# Side-chain changes in a minibinder against NADH dehydrogenase

How can a small protein hold a surface that mixes exposed backbone, greasy side chains and charges of both signs? Our site, on an NADH dehydrogenase from Pseudomonadota, poses this problem. It offers a strand edge with methionines, a loop, and a helix bearing both basic and acidic residues.

Target sequence: MPSGSPRASRAPSDQRMKMSRERDAGGPIVRGLSAAGFRLDETTVLSAALLTVSDAEAWTPPPLAELTEEALAPILEPAPEFILIGTGDTLARPPRALVDALDARGIGVEAMDSRAAAKAWGVLRSEGRQIGAALYPLGGDPQR

Starting binder, 70 residues: DLLYVARYKVFDANGLPLVTIYVFADDDENVYLGVRFDNPVTPAQFRVIERFMRGVLRYERREARRRAAR

This is the structural model for those sequences.
């Protein structure tokens, strides 16, 4: 006596939602914070950094009050939508002249402490935002 | 401090994005999730999203422990 109905294929008989883990957008992501600075991968830690969508480089920053477009040149070409300025252990104000000069070029400035900037960088880059970052050191390096 | 680790996108059956799940870790390798709703979800869809989030936490906690061990 024959019986039963064979199931020969996987058909979605109900709505099936999908989840995917997104690949990184490429370029540097801050993956750790330590006394030595900003960890980018298992071997690379920078005490201060300039970040673009494609590169990270070590940075010898001027005192924040003396920050200029020239010091930021690696992150300003091509022009980003805006830049993050990580001001070290605590929030500090970048020079108004700098902010005004960048605004005149259509480049926004968002200042925050460096830990917050590293966090914001990861989220913004995961969304494909075309941004730059300048990160002042952690751990109480005195501004000169 | 919480550092970005990964993000996941959740879609309905037709490919409409419903939520984005952000994964963060602290200095002690504890994992946290943030959720952004990209479109409205039904209660039934939300229950599926919660199940996905539990799976994300489980996977990402295991990965964080693996990195810390080596």

The structures here are computed, and each effect on binding comes from a calculation on the interface, not from an experiment. Every mutant is made from, and compared with, the best binder so far, called the working design.

## 1. Mutant F52Y

Phe52, in the binder's first helix, lies against target Met17 and Met19. Given F52Y, the mutant is expected to roughly equal the working design in binding.

Tyrosine keeps both methionine contacts and hydrogen-bonds to the Met17 backbone, while the salt bridge from binder Arg36 to target Glu127 disappears. Gain and loss may cancel. Phe52 stays.

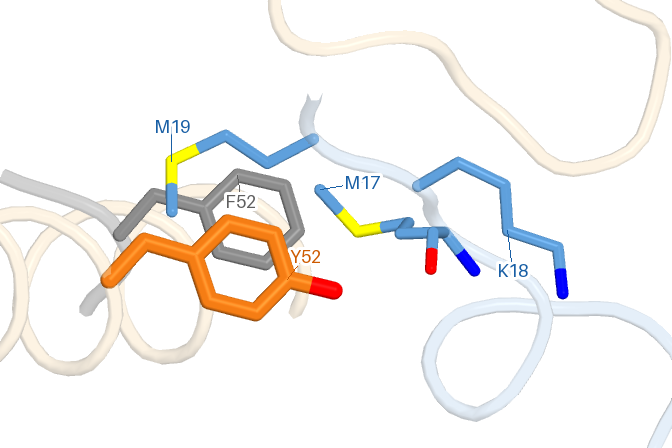
F52Y beside target Met17, Lys18 and Met19, with the old side chain gray, the new one orange and target residues blue. These views use one predicted model apiece and draw its polar contacts as dashes; the text follows the consensus of the predictions, so the two can differ.

## 2. Mutant R7F, K9Q

Binder Arg7 and Lys9, in the first strand, pair backbone to backbone with target Glu22 and Ser20, respectively. Both rest against Glu22, and Arg7 also touches Ser126 and hydrogen-bonds to its backbone. Once R7F and K9Q are made, the binder is predicted to grip far more loosely.

The mutant cannot be placed reliably on the target. Removing positive charge beside Glu22 may be costly, but we cannot apportion the blame between the changes.

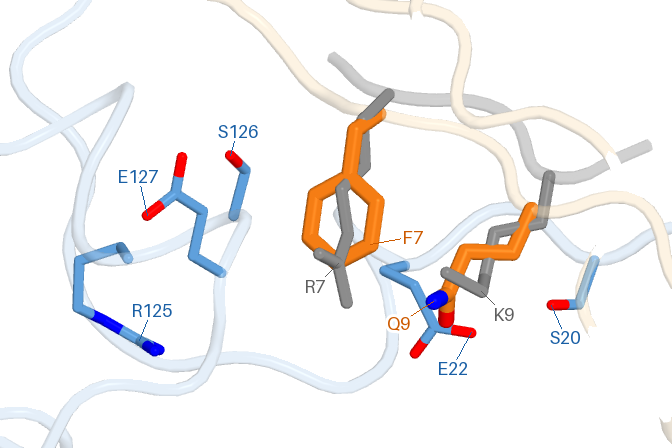
R7F and K9Q with target Ser20, Glu22 and Ser126.

## 3. Mutant K9R, V10F

Binder Lys9 lies by target Ser20 and Glu22, and its strand neighbor Val10 meets target Met19. With K9R and V10F, predicted binding is diminished.

No dependable complex emerges. The charge is conserved, so extra bulk along the paired strand is a possible cause, though either change could be responsible.

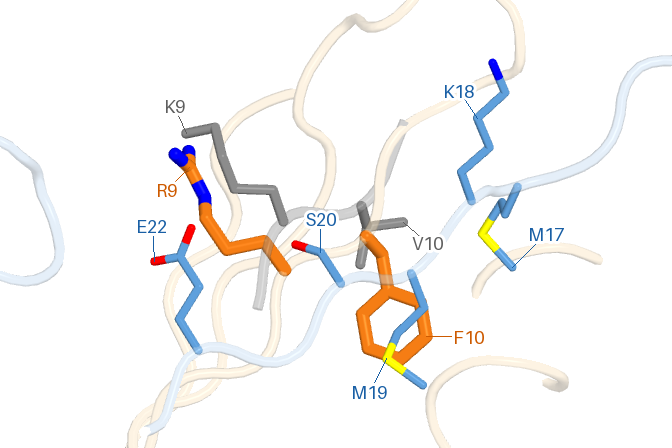
K9R and V10F along target residues Met17 to Ser20 and Glu22.

## 4. Mutant A6G

Ala6, in the binder's first strand, only grazes target Arg21. As far as modelled binding goes, A6G is detrimental.

The binding mode becomes uncertain, which so small a contact hardly explains. Glycine makes a backbone more flexible and may loosen the strand.

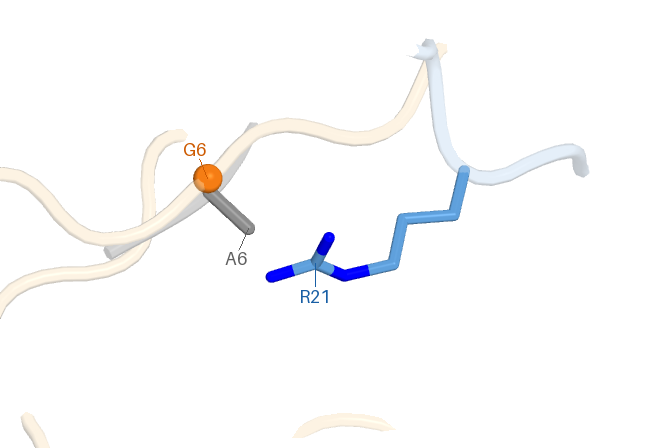
A6G next to target Arg21.

## 5. Mutant L3K

Leu3, early in the binder's first strand, sits among target Gly32 and Leu33 in the loop and Ala118 and Lys119 in the helix. When L3K is introduced, the predicted complex is weaker.

The model finds no convincing placement. Lysine would put a charge into a largely nonpolar niche, close to the like charge of Lys119.

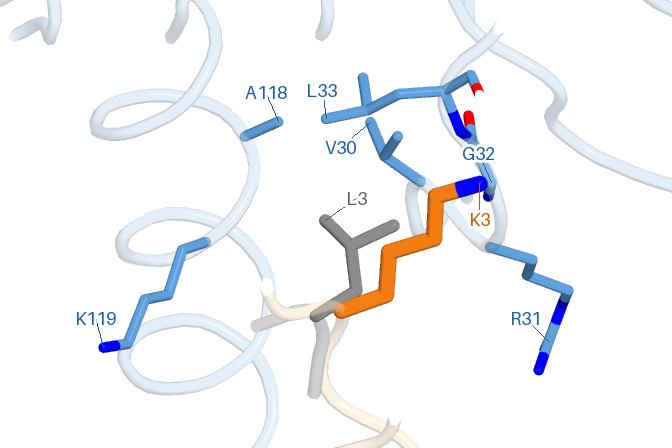
L3K, laid onto the earlier design's pose, with target Gly32, Leu33, Ala118 and Lys119.

## 6. Mutant L3A

The same binder leucine, between the target's loop and helix, now becomes alanine. Computationally, the binder carrying L3A binds unfavorably compared with the working design.

Its position on the target is again unresolved. Alanine is nonpolar, but a methyl group probably fills too little of the space. Leu3 is retained.

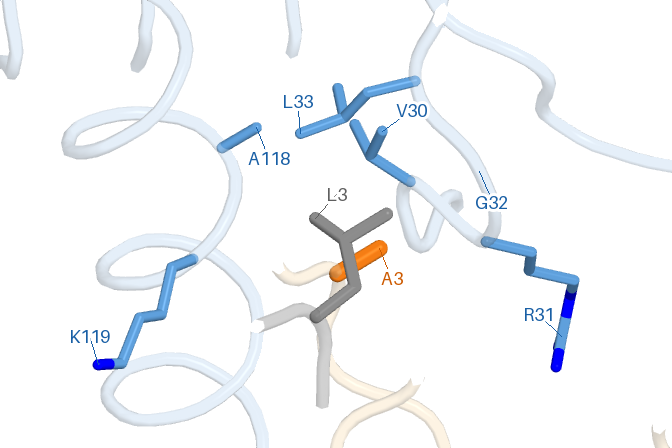
L3A among target Gly32, Leu33, Ala118 and Lys119.

## 7. Mutant Y4K

Tyr4, in the binder's first strand, covers Gly122 and Ser126 on the target helix. Given Y4K, the mutant is expected to fall short of the working design.

There is no trustworthy structure to inspect. Glycine leaves a flat patch on a helix, which a ring plausibly covers better than a flexible, charged chain.

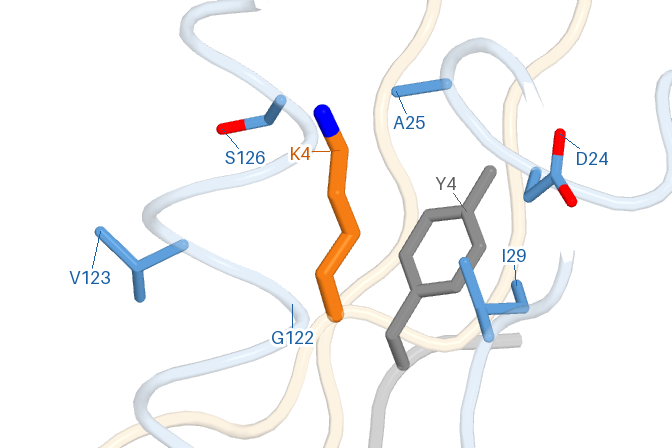
Y4K near target Gly122, Val123 and Ser126.

## 8. Mutant R7Q

Binder Arg7 spans target Glu22 and Ser126. Once R7Q is made, the modelled grip is looser.

The docking is uncertain. Glutamine can still pair through its backbone, but it is shorter and neutral, and may be less able to link the target's strand and helix.

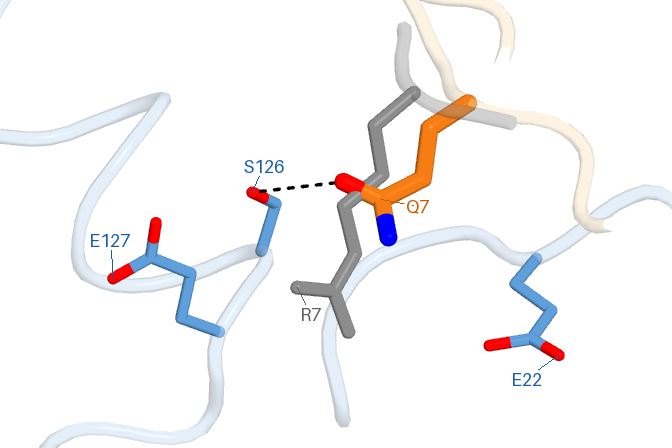
R7Q with target Glu22, Ser126 and Glu127.

## 9. Mutant F24Y

Phe24, in the binder's second strand, rests on target Val123. With F24Y, computed binding is diminished.

No well-defined arrangement results. The added hydroxyl may have to shed water without finding a partner against the nonpolar valine. Phe24 stays.

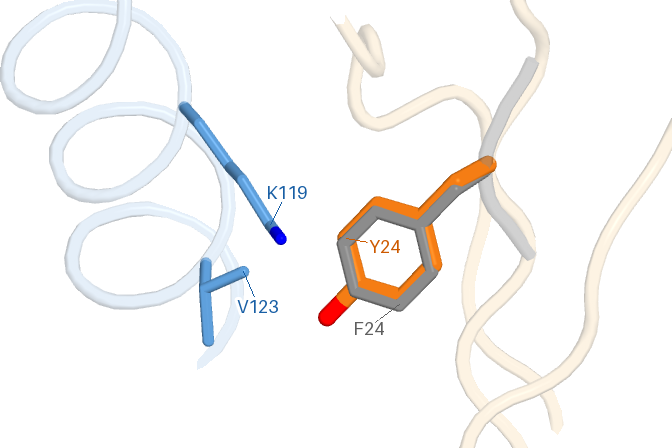
F24Y, laid onto the earlier design's pose, with target Lys119 and Val123.

## 10. Mutant L3F

We return to binder Leu3, in the niche formed by target Gly32, Leu33, Ala118 and Lys119. For predicted binding, L3F is beneficial.

Phenylalanine keeps those contacts and extends to target Val30 and Arg31. Elsewhere, binder Asp1 shifts from target Leu33 to Lys119, binder Glu29 forms a salt bridge with target Arg39, and binder Arg67 approaches the like charge of target Arg31. Binder Arg7 no longer lies against Ser126, and the Arg36 bridge to target Glu127 is lost.

Fuller nonpolar filling of the niche is the likely gain, consistent with the lysine and alanine results. L3F joins the working design.

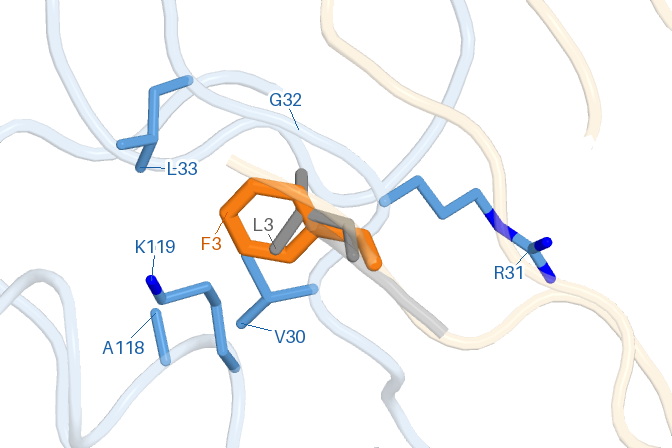
L3F with target Val30 to Leu33, Ala118 and Lys119.

## 11. Mutant E29M

Glu29, in the binder's third strand, now has a salt bridge to target Arg39. When E29M is introduced, the predicted complex is tighter.

Methionine makes no persistent target contact, so the contacts do not explain the gain. Exposed salt bridges often contribute little, because water competes for both partners. E29M is carried forward.

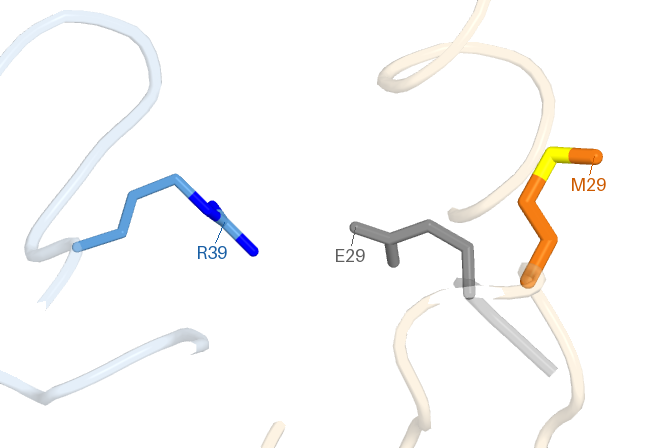
E29M and target Arg39.

## 12. Mutant F3M, Y22R

Binder Phe3 fills the niche between loop and helix, while Tyr22, in the second strand, hydrogen-bonds to target Glu127. Computationally, the binder carrying F3M and Y22R binds far less favorably than the working design.

It has no reliable placement. Arginine could in principle pair with Glu127, but both positions lose a rigid ring, and either loss might matter.

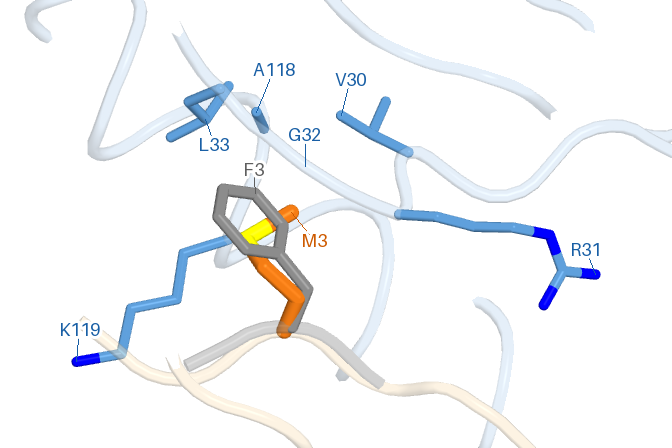
F3M with target Val30 to Leu33, Ala118 and Lys119.

## 13. Mutant R7H

In the working design, binder Arg7 hydrogen-bonds to the backbones of target Glu22 and Ser126. Given R7H, the mutant is expected to bind less well.

Histidine keeps the strand pairing and lies against both residues, but lacks the bond to Ser126. Binder Tyr22 loses its bond to Glu127, and Phe52 leaves target Lys18, while binder Tyr4 and Arg70 gain contact with target Ile29 and Glu42, respectively. The missing hydrogen bonds to the helix may outweigh the added packing. Arg7 stays.

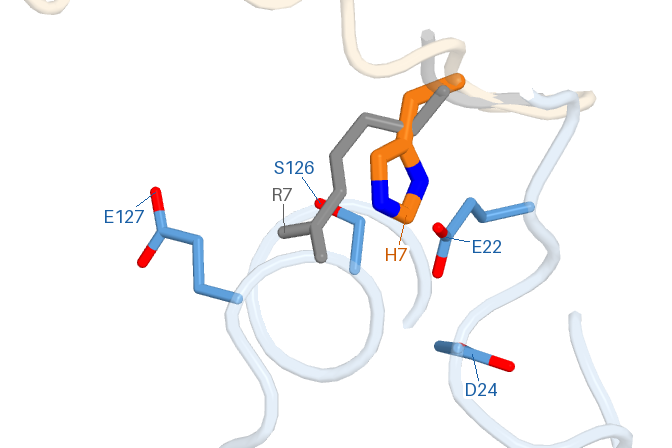
R7H with target Glu22, Ser126 and Glu127.

## 14. Mutant K9Y

Binder Lys9 pairs with the backbone of target Ser20 and lays its side chain along Glu22. Once K9Y is made, the predicted grip is far looser.

The model cannot settle on a complex. A bulky, neutral ring probably suits this acidic neighbor less well than a slender, positive chain. Lys9 is kept.

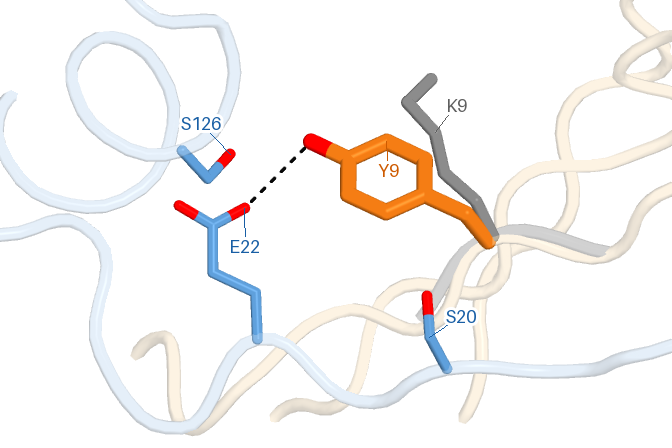
K9Y with target Ser20, Glu22 and Ser126.

## 15. Mutant R7Q

Binder Arg7, bonded to target Glu22 and Ser126, again becomes glutamine, now alongside Phe3 and Met29. With R7Q, modelled binding is diminished.

This time we can read the contacts. Glutamine pairs with Glu22 and rests against it, but the Ser126 bond is gone, as is the bond from binder Tyr22 to Glu127. As with histidine, a poorer hold on the helix is the likely cost.

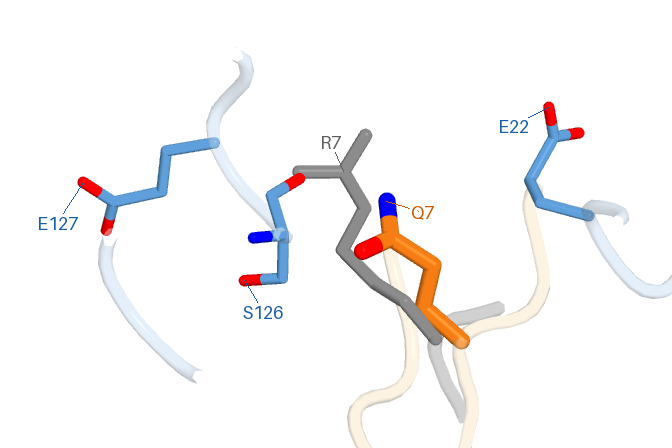
R7Q beside target Glu22, Ser126 and Glu127.

## 16. Mutant L2S, R7H

Leu2, in the binder's opening loop, merely brushes target Lys119, and Arg7 bonds to the backbones of target Glu22 and Ser126. As far as predicted binding goes, L2S with R7H is beneficial.

Ser2 makes similarly slight contact. His7 lies against Glu22 and Ser126 and now keeps both hydrogen bonds. Binder Tyr22 gains contact with target Val123, while Phe52 leaves target Lys18.

R7H alone was unfavorable on this same working design, so Ser2 makes the difference in the presence of histidine. Its own contacts do not show why, though it may let the strand settle differently. L2S is untested alone, and both changes are carried forward.

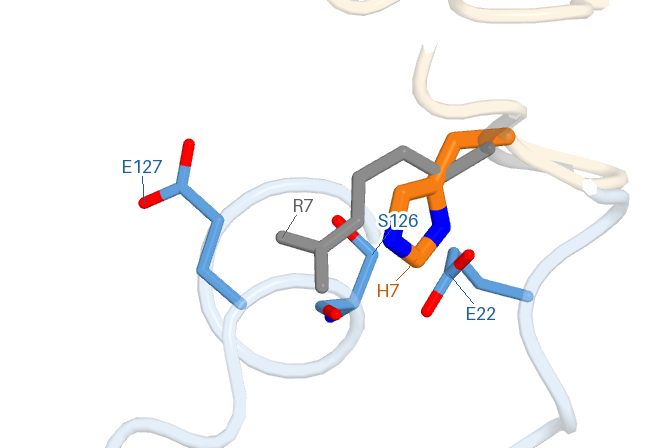
R7H with target Glu22, Ser126 and Glu127.

## 17. Mutant L18M

Leu18, in the binder's second strand, touches target Met17. When L18M is introduced, the predicted complex is about as tight as before.

Methionine makes the same contact, and these similarly sized nonpolar side chains appear interchangeable here. Leu18 stays.

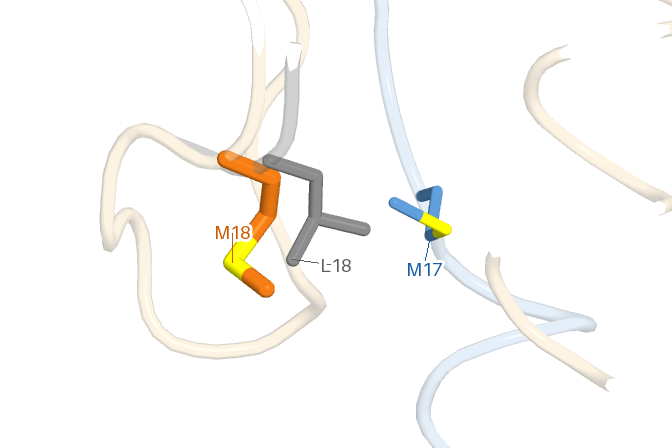
L18M against target Met17.

## 18. Mutant V5A

Val5, in the binder's first strand, has only a glancing contact with target Arg31. Computationally, the binder carrying V5A binds comparably to the working design.

Alanine makes no lasting target contact. Binder Asp1 gains packing against target Lys119, and binder Tyr4 loses a backbone hydrogen bond to Arg31. The valine side chain seems to contribute little, but the change offers no advantage and is not adopted.

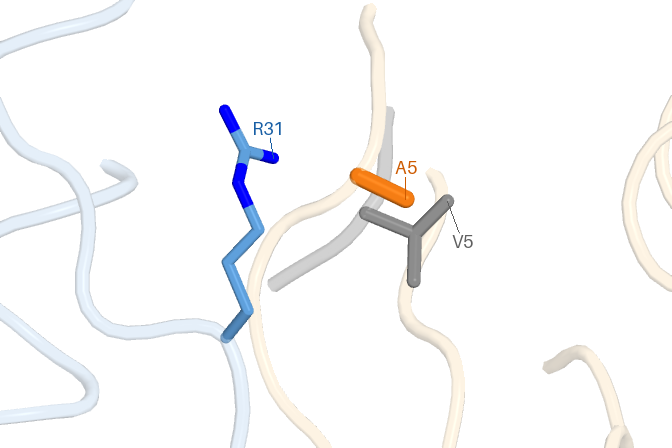
V5A near target Arg31.

## What this target asks of a binder

The best design is mutant 16, which carries L2S, L3F, R7H and E29M and is predicted to bind far better than the starting binder.

Final sequence: DSFYVAHYKVFDANGLPLVTIYVFADDDMNVYLGVRFDNPVTPAQFRVIERFMRGVLRYERREARRRAAR

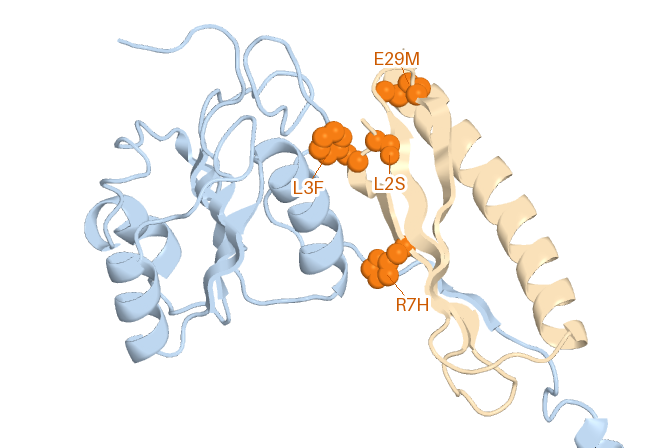
The final complex, with the target pale blue, the binder pale orange and the side chains that differ from the start as orange spheres.

The predictions favor a binder strand whose residues 7, 9 and 11 pair with the backbone of target Glu22, Ser20 and Lys18. Position 9 does best as lysine among the mutants tried. Position 7 seems to need a hydrogen bond to the Ser126 backbone, supplied by arginine, or by histidine when Ser2 is present.

Against the target helix, the models favor aromatic rings: Phe3 in the niche beside the loop, Tyr4 over Gly122 and Phe24 on Val123. Target Met17 and Met19 sit against mostly nonpolar side chains, with latitude for leucine or methionine at binder position 18 and phenylalanine or tyrosine at 52. The final model also pairs binder Asp1 with target Arg115 and Lys119, Arg36 with Glu127, and Glu60 with Arg21, although these bridges are not tested directly. At position 29, methionine is preferred to a bridging glutamate.

The predictions argue against lysine or alanine at binder position 3, lysine at 4, glycine at 6, glutamine at 7, and tyrosine at 9 or 24.